Engineer: The target is a NUDIX domain-containing protein from a Nanoarchaeota archaeon. Its site spans several strands, a short helix and nearby loops, and the binder is an antibody Fv.

Target: MNELVKMKELAGCRIEKDGKTLLLHRIKHNYWELPGGKIDLGETPIQAAIRETKEETGCDVKIIEELKPIIYEFLGKTVKSHQFKARIINGEPRVTEPDVFDDIKYVDIKKEKDIAPNLKVKIK

Starting Fv: VH: EVQLVESGGGLVQPDGSLRLSCAVSGYPNINEMDLNWIRQTPGKGLEWVASVYSDDRKYYNPSVKGRITISRDGSKNTFYLQMNSLRAEDTAVYYCAKTPDDILLNFFDVWGQGTLVTVSS VL: DIQLTQSPSSLSASVGDRVTITCRASKSVFDPFNDGLNWYQQKPGRAPKLLIYAADNLYSGVPSRFSGSGSGTHFTLTISSLQPEDFATYYCQQDYSAPDTFGQGTKVEIK

Predicted complex (target, then binder):
Amino acid sequence: MNELVKMKELAGCRIEKDGKTLLLHRIKHNYWELPGGKIDLGETPIQAAIRETKEETGCDVKIIEELKPIIYEFLGKTVKSHQFKARIINGEPRVTEPDVFDDIKYVDIKKEKDIAPNLKVKIK
Amino acid sequence: EVQLVESGGGLVQPDGSLRLSCAVSGYPNINEMDLNWIRQTPGKGLEWVASVYSDDRKYYNPSVKGRITISRDGSKNTFYLQMNSLRAEDTAVYYCAKTPDDILLNFFDVWGQGTLVTVSS
Amino acid sequence: DIQLTQSPSSLSASVGDRVTITCRASKSVFDPFNDGLNWYQQKPGRAPKLLIYAADNLYSGVPSRFSGSGSGTHFTLTISSLQPEDFATYYCQQDYSAPDTFGQGTKVEIK
């Protein structure tokens, strides 16, 4: 086994309002996902979650709680998704990258079938 | 195996209209299929034109938006590209192409042979 | 739009040579689950044929002499030992954002 298996590490914010979660609709996959993205060299997962949320929604956020990361495998690579509960402390959510996302809204994750694999809720 | 066959190309005058067809075989239900149109101008590269997704969401290249419509007819296993107000720069070979059924993959895995559209004065 | 620039625009090589073609994206094509960069081969009068998808995945039925590498904005297609049937034009394509875009192509000629 190659111990240099490539891993993608992602970090995103779970921002909730009235039981719904702020999500962006990704055009190319036709699904809803958390604000978030790649953890850059030298960033912590928290720093990346805050930066990516600002870049994608225009909002400043404060982290409330770290959630259990979700691990997903695709094309022989591991995708580790760090998730953080957060709240908006400045700005109004908007689409900032319209080539990539074509909608943003608070979505009821339990009812929406078209959500990203790394966002699926496990029910115990 | 999935096969795509384009038809409906030909010579057309400026400001004319043309409807291209993409006949699909070997796919269970084209109402659940994504379909893309890509064109290639002589001596130039490839350009994505339009897509229709299985949920009927449609996207168009800004260069052709407002002049084209992509659609499907499940009863005929055929997708269409309706092109209006044609211009000389629309002269190209038009391909239809499929993406994989996996929503995380968006490469073009099956292509038709292409149909030539020539817009001349 | 994400612009893709290939280098070189054309090359001549002998059978058995190692050939490398690069593709640069004007913006990162880093997708959460894959890099949205694909490679196609096109011969005259034919439709493009997929070789490599998601930067470095060999498509089914493609000879193993073809390989892809890169991430973000810099990508490479390599043919480890050029064969006579590899005379063609090669295109990179990004599927990360709308519109999809293609590189301008690299024509590979056999000496």
């Amino acid at each position: 086994m190659n111990e240099l298996v490539k891993m993608k590490e992602l970090a995103g914010c779970r921002i909730e309002k009235d039981g719904k979660t702020l999500l962006l609709h990704r055009i190319k996959h036709n699904y809803w996902e958390l604000p978030g993205g790649k953890i850059d060299l030298g960033e912590t997962p928290i720093q990346a979650a805050i930066r990516e949320t600002k870049e994608e929604t225009g909002c400043d956020v404060k982290i409330i709680e770290e959630l259990k990361p979700i691990i997903y495998e695709f094309l022989g690579k591991t995708v580790k998704s760090h998730q953080f509960k957060a709240r908006i402390i400045n700005g109004e959510p908007r689409v900032t990258e319209p080539d990539v996302f074509d909608d943003i809204k608070y979505v009821d994750i339990k009812k929406e079938k078209d959500i990203a694999p790394n966002l699926k809720v496990k029910i115990k | 195996e999935v096969q795509l066959v384009e038809s409906g190309g030909g010579l057309v005058q400026p400001d004319g209209s043309l409807r291209l067809s993409c006949a699909v075989s070997g796919y269970p239900n084209i109402n659940e299929m994504d379909l893309n149109w890509i064109r290639q101008t002589p001596g130039k590269g490839l350009e994505w034109v339009a897509s229709v997704y299985s949920d009927d969401r449609k996207y168009y290249n800004p260069s052709v938006k407002g002049r084209i419509t992509i659609s499907r007819d499940g009863s005929k296993n055929t997708f269409y590209l309706q092109m209006n107000s044609l211009r000389a720069e629309d002269t190209a070979v038009y391909y239809c192409a499929k993406t994989p059924d996996d929503i995380l993959l968006n490469f073009f895995d099956v292509w038709g042979q292409g149909t030539l559209v020539t817009v001349s004065s | 739009d994400i612009q893709l620039t290939q280098s070189p625009s054309s090359l001549s090589a002998s059978v058995g040579d190692r050939v490398t073609i690069t593709c640069r994206a004007s913006k990162s094509v880093f997708d959460p689950f894959n890099d949205g960069l694909n490679w196609y081969q096109q011969k005259p009068g034919r439709a493009p044929k997929l070789l490599i998808y998601a930067a470095d995945n060999l498509y089914s039925g493609v000879p193993s002499r073809f390989s892809g590498s890169g991430s973000g904005t810099h990508f490479t297609l390599t043919i480890s030992s050029l064969q006579p049937e590899d005379f063609a034009t090669y295109y990179c394509q990004q599927d990360y954002s709308a519109p999809d875009t293609f590189g301008q192509g690299t024509k590979v000629e056999i000496k």

Analyst: None of these binders has been made or assayed, so every structure and binding effect is a prediction. H: and L: mark the heavy and light chains, each numbered sequentially, and unprefixed residues are the target's. Each design is compared with the template, the best design so far.

Engineer: Is binding lost with H:Leu104 to Tyr, L:Ala54 to Leu and L:Ser97 to Thr?

Analyst: Yes, predicted binding declines. In CDR-H3, the tyrosine keeps leucine's contacts with Tyr31, Phe74 and Pro117 and adds hydrogen bonds, including to Lys120. L:Leu54 settles against Leu75, and L:Thr97 still meets Asp99. However, H:Leu105 leaves Phe74 and L:Asp31 loses its backbone bond to Lys8. No single substitution can be blamed.

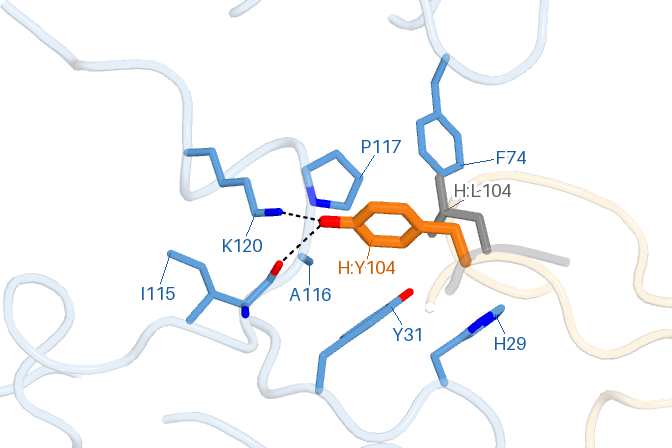
H:Leu104 to Tyr, old side chain gray and new orange, with target residues including Tyr31, Phe74 and Lys120 in blue. These views use one predicted model apiece and draw its polar contacts as dashes; the text counts only contacts that most of the models share.

Engineer: Do H:Asp55 to Leu, H:Asn106 to Glu and L:Phe33 to Leu strengthen binding?

Analyst: No, modelled binding gets far weaker. In the template, H:Asp55 hydrogen-bonds to Asn30, H:Asn106 bonds to Lys28 and His29, and L:Phe33 nestles among Tyr72, Phe74 and Pro117. The variant cannot be placed reliably, so which change matters is unclear.

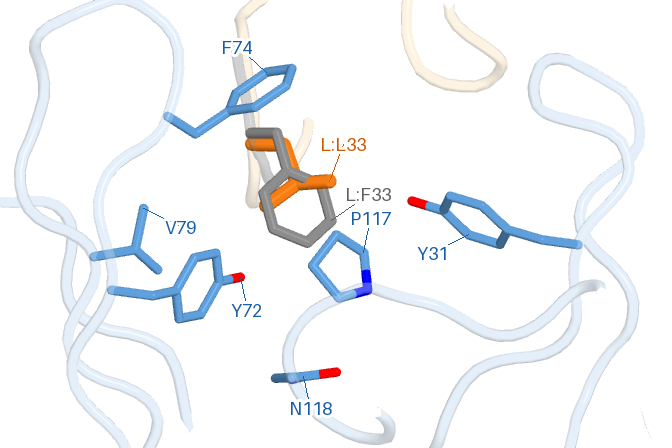
L:Phe33 to Leu, near Tyr72, Phe74 and Pro117.

Engineer: Does H:Asp34 to Asn improve binding?

Analyst: Yes, in the prediction, and it becomes the template. Neither residue at this CDR-H1 position holds a steady target contact, though L:Phe33 now reaches Tyr31. Removing the charge may help indirectly.

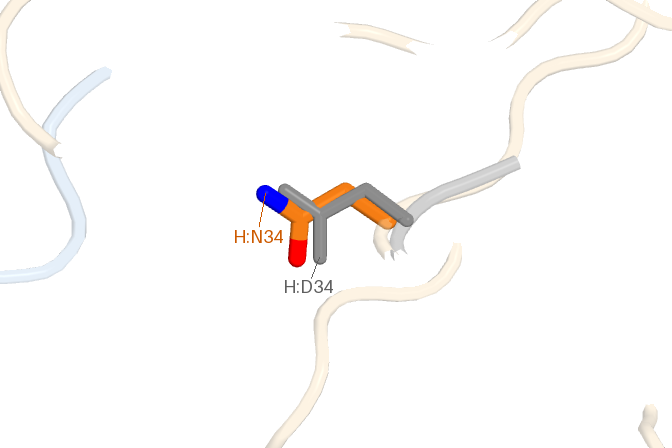
H:Asp34 to Asn, with no target residue near enough to show.

Engineer: Verdict on H:Arg57 to Met?

Analyst: Predicted to be strongly detrimental. This CDR-H2 arginine lies against His25 and hydrogen-bonds to it and Asn30. Methionine cannot donate such bonds, a plausible cause, although the variant's placement is too uncertain to read.

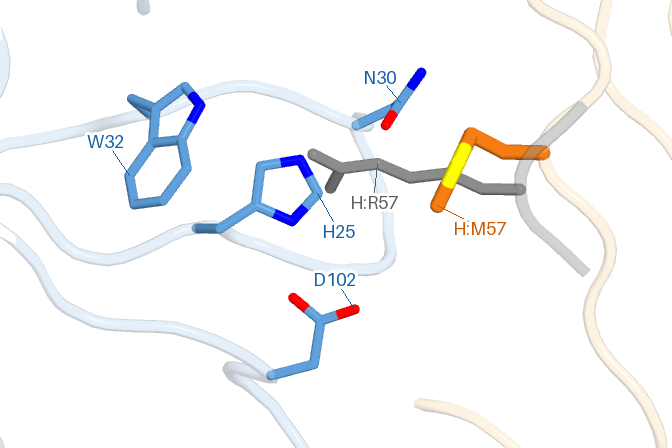
H:Arg57 to Met, near His25, Asn30 and Asp102.

Engineer: True or false: the L:Ser97 to Trp variant binds less tightly than the template.

Analyst: True, it is expected to bind far less tightly. The small CDR-L3 serine rests against Asp99. No dependable arrangement emerges with tryptophan, whose rings may simply not fit.

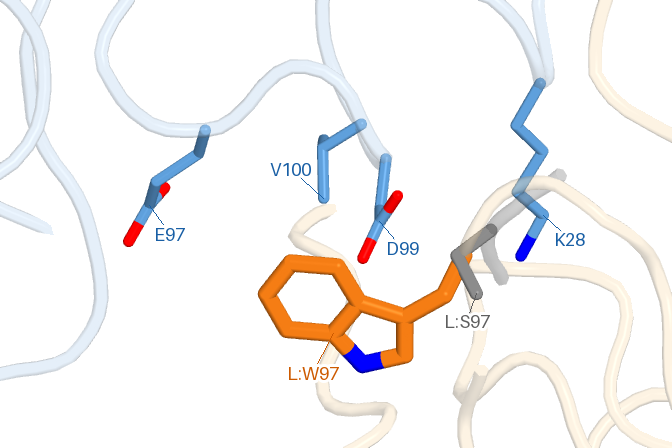
L:Ser97 to Trp, near Asp99 and Val100.

Engineer: Does H:Tyr53 to Leu confer improved recognition?

Analyst: No, computed recognition worsens greatly. The CDR-H2 tyrosine only grazes Ile27 and Lys28, while leucine leans on Asn30. Meanwhile, Lys28 trades its salt bridge with L:Asp100 for one with L:Asp31, so the ring may help organize the surrounding interface.

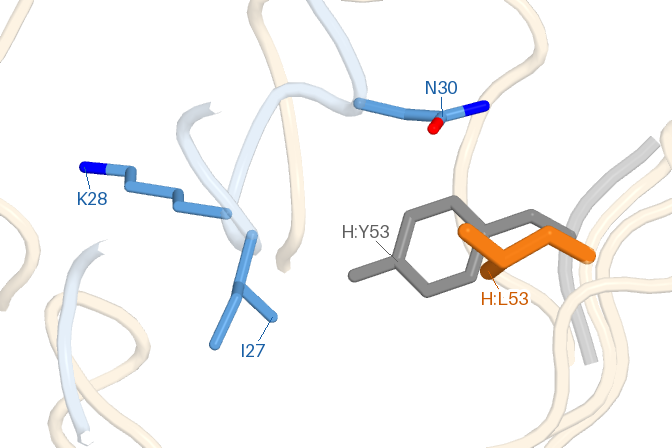
H:Tyr53 to Leu, near Ile27, Lys28 and Asn30.

Engineer: Is binding lost with L:Asn34 to Ala?

Analyst: No, a gain is predicted, and the alanine is carried forward. In CDR-L1, a backbone hydrogen bond to Lys8 gives way to glancing contact with Lys8, Phe74 and Leu75. These contacts do not explain the gain.

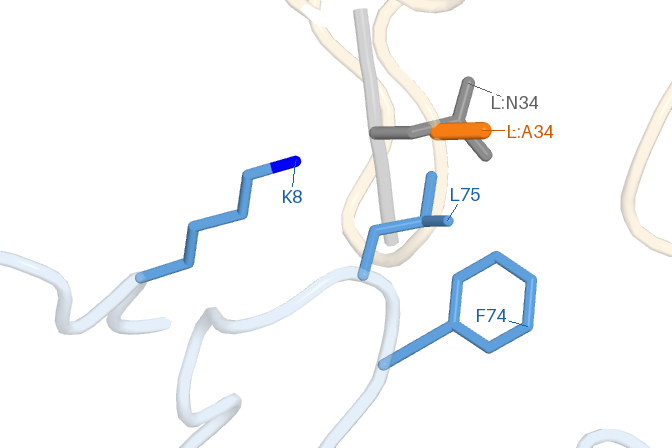
L:Asn34 to Ala, near Lys8, Phe74 and Leu75.

Engineer: Does H:Ile103 to Pro strengthen binding?

Analyst: Yes, it strengthens modelled binding and joins the template. Proline keeps the backbone hydrogen bond to His29 and also presses against that residue, while CDR-L1 gains backbone bonds to Tyr72 and Lys8. Its ring restricts the backbone, perhaps holding CDR-H3 in a suitable shape.

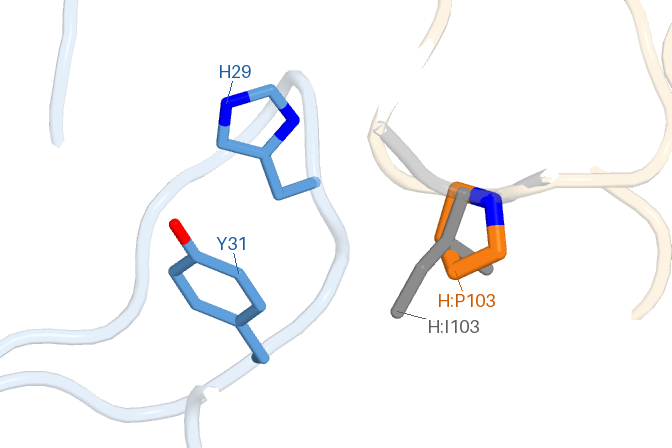
H:Ile103 to Pro, near His29 and Tyr31.

Engineer: Does H:Leu104 to Asn improve binding?

Analyst: No, it makes predicted binding worse. Asparagine still touches Tyr31 and Phe74 and hydrogen-bonds to Tyr31, but gives up Pro117, and L:Pro32 loses its bond to Tyr72. A polar amide probably suits this hydrophobic patch less well than leucine.

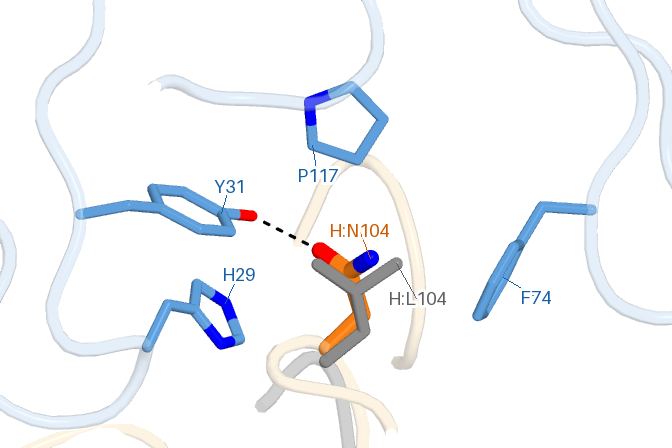
H:Leu104 to Asn, near Tyr31, Phe74 and Pro117.

Engineer: Verdict on L:Asn57 to Glu?

Analyst: Detrimental, as computed. This CDR-L2 position stays against Leu75 and gains a salt bridge to Lys77, but the bond from L:Pro32 to Tyr72 disappears. The charge pair may not repay the cost of shedding water.

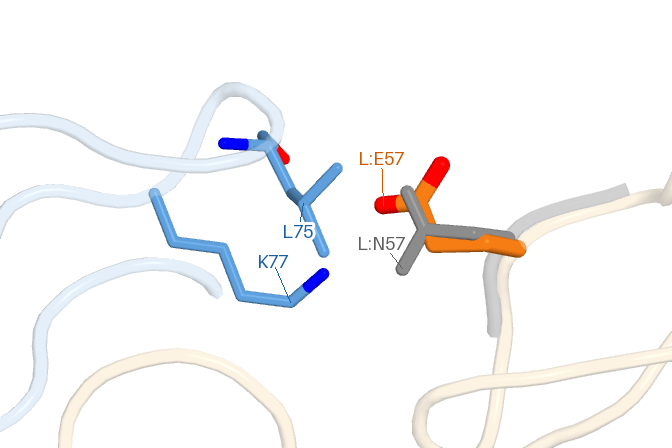
L:Asn57 to Glu, near Leu75 and Lys77.

Engineer: True or false: the L:Asn57 to Tyr variant binds less tightly than the template.

Analyst: True, predicted binding is much weaker. Tyrosine adds contact with Lys77 and a hydrogen bond to the Leu75 backbone, yet CDR-L1 loses backbone bonds to Tyr72 and Lys8 and contact with Asn118. As with glutamate, a larger residue here may unsettle that loop.

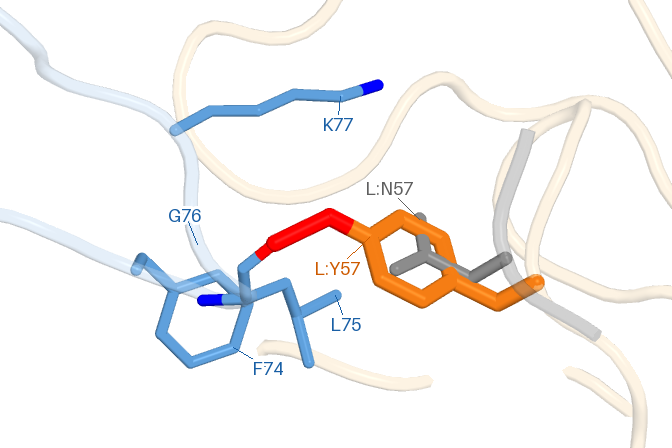
L:Asn57 to Tyr, near Leu75, Gly76 and Lys77.

Engineer: Do L:Phe30 to Trp, L:Tyr96 to Met and L:Asp100 to Gly confer improved recognition?

Analyst: Yes, modelled recognition improves, and all three enter the template. Tryptophan lies along Lys8 and Lys38 as phenylalanine does, methionine contacts Lys28 instead of Val100, and glycine surrenders a salt bridge to Lys28. Elsewhere, H:Leu104 reaches Tyr72, L:Phe33 reaches Val79 and L:Ala34 bonds to Lys28, while L:Pro32 and L:Phe33 lose their backbone bonds. Broader hydrophobic packing may outweigh the losses, but the credit belongs to the set.

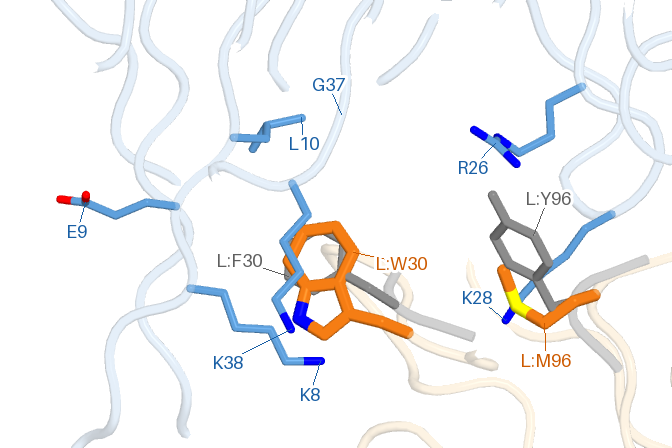
L:Phe30 to Trp and L:Tyr96 to Met, with Lys8, Lys28 and Lys38.

Engineer: Is binding lost with H:Leu105 to Tyr, L:Ala34 to Phe and L:Asn57 to Thr?

Analyst: Yes, expected binding declines sharply. H:Tyr105 loses leucine's packing against Phe74, L:Phe34 lacks the backbone bond to Lys28, and L:Thr57 lets go of Leu75. Each gives something up, so their effects cannot be separated.

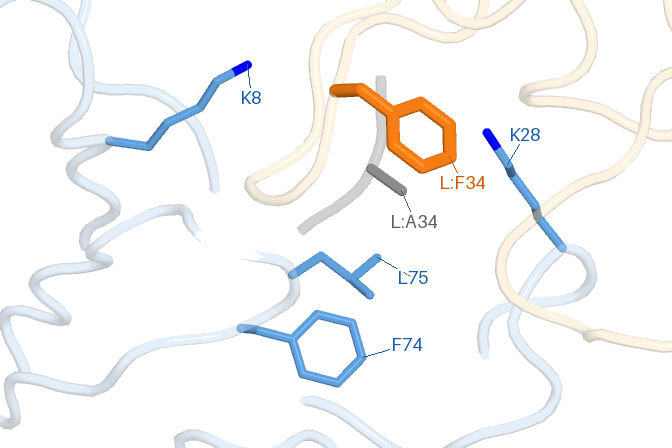
L:Ala34 to Phe, near Lys8 and Lys28.

Engineer: Do H:Tyr59 to Val, H:Asp102 to Asn and L:Phe33 to Tyr strengthen binding?

Analyst: No, computed binding gets weaker. Valine loses tyrosine's hydrogen bond to the target's Asp102 and scarcely reaches Ile27. H:Asn102 loosens from Phe74, and L:Tyr33 keeps its hydrophobic neighbours but drops Asn118. Any of these could contribute.

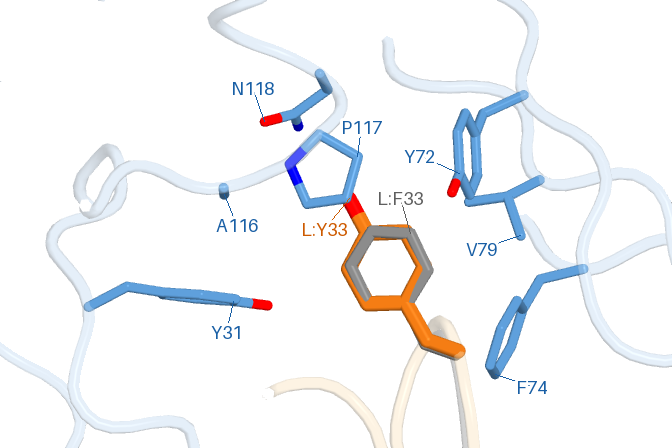
L:Phe33 to Tyr, near Tyr72, Phe74 and Asn118.

Engineer: Does L:Asp31 to Glu improve binding?

Analyst: No, it makes predicted binding far worse. Glutamate retains the bonds to Lys8 and His29 and adds a salt bridge to Lys28, but H:Asn106 and L:Met96 lose their hold on that lysine. The longer side chain may disturb an already well-arranged network.

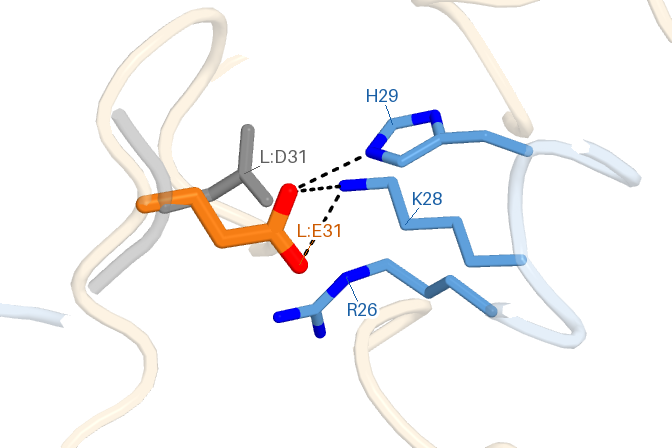
L:Asp31 to Glu, near Arg26, Lys28 and His29.

Engineer: Verdict on H:Leu104 to Tyr alone?

Analyst: Strongly detrimental in the prediction. Tyrosine keeps Tyr31, Phe74 and Pro117 but loses Tyr72, and L:Phe33 slips from Val79 and Asn118. The larger ring probably crowds the patch these two binder residues share.

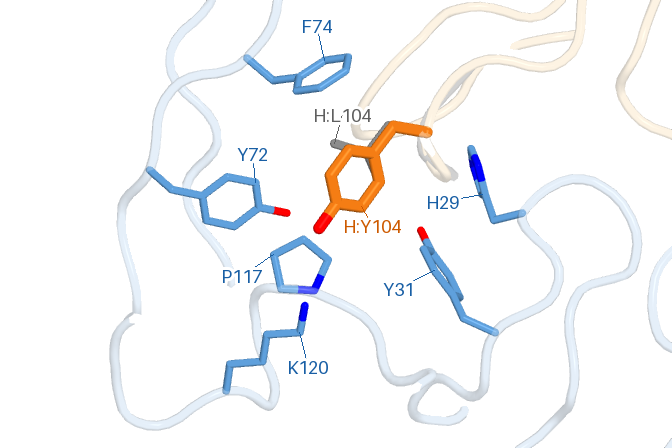
H:Leu104 to Tyr, near Tyr31, Tyr72, Phe74 and Pro117.

Engineer: Which design is best overall?

Analyst: The one combining H:Asp34 to Asn, H:Ile103 to Pro, L:Phe30 to Trp, L:Asn34 to Ala, L:Tyr96 to Met and L:Asp100 to Gly. It is predicted to bind far better than the start, with a confidently modelled interface.

Final Fv: VH: EVQLVESGGGLVQPDGSLRLSCAVSGYPNINEMNLNWIRQTPGKGLEWVASVYSDDRKYYNPSVKGRITISRDGSKNTFYLQMNSLRAEDTAVYYCAKTPDDPLLNFFDVWGQGTLVTVSS VL: DIQLTQSPSSLSASVGDRVTITCRASKSVWDPFADGLNWYQQKPGRAPKLLIYAADNLYSGVPSRFSGSGSGTHFTLTISSLQPEDFATYYCQQDMSAPGTFGQGTKVEIK

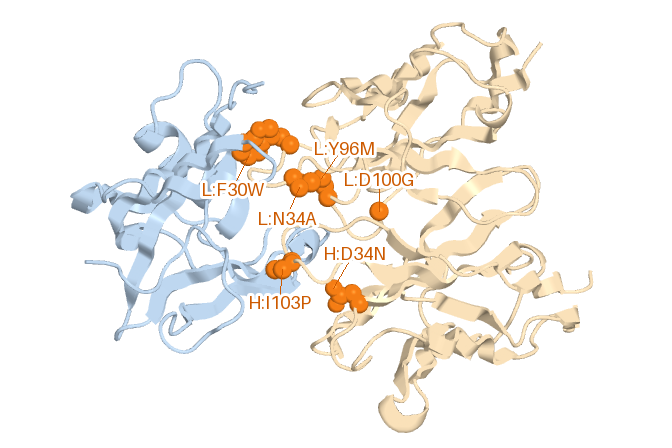
The final complex, target pale blue and binder pale orange, with side chains that differ from the start as orange spheres.

Engineer: What does this target want from a binder?

Analyst: The predictions favor well-fitted hydrophobic side chains on the patch around Tyr72, Phe74 and Pro117, supplied by H:Leu104, H:Leu105 and L:Phe33. The evidence is clearest for H:Leu104, which beats both a polar amide and a larger ring.

Along His25 to Asn30, they favor the hydrogen-bonding side chains of H:Tyr53, H:Arg57 and the short L:Asp31, with rigid H:Pro103 beside His29. They also prefer neutral H:Asn34 and small L:Ala34, while L:Trp30, L:Met96 and L:Gly100 are supported only as a group.

They argue against tryptophan at L:Ser97 and larger residues at L:Asn57 or L:Asp31. At those last two positions, a new salt bridge or hydrogen bond comes with lost contacts elsewhere and weaker predicted binding.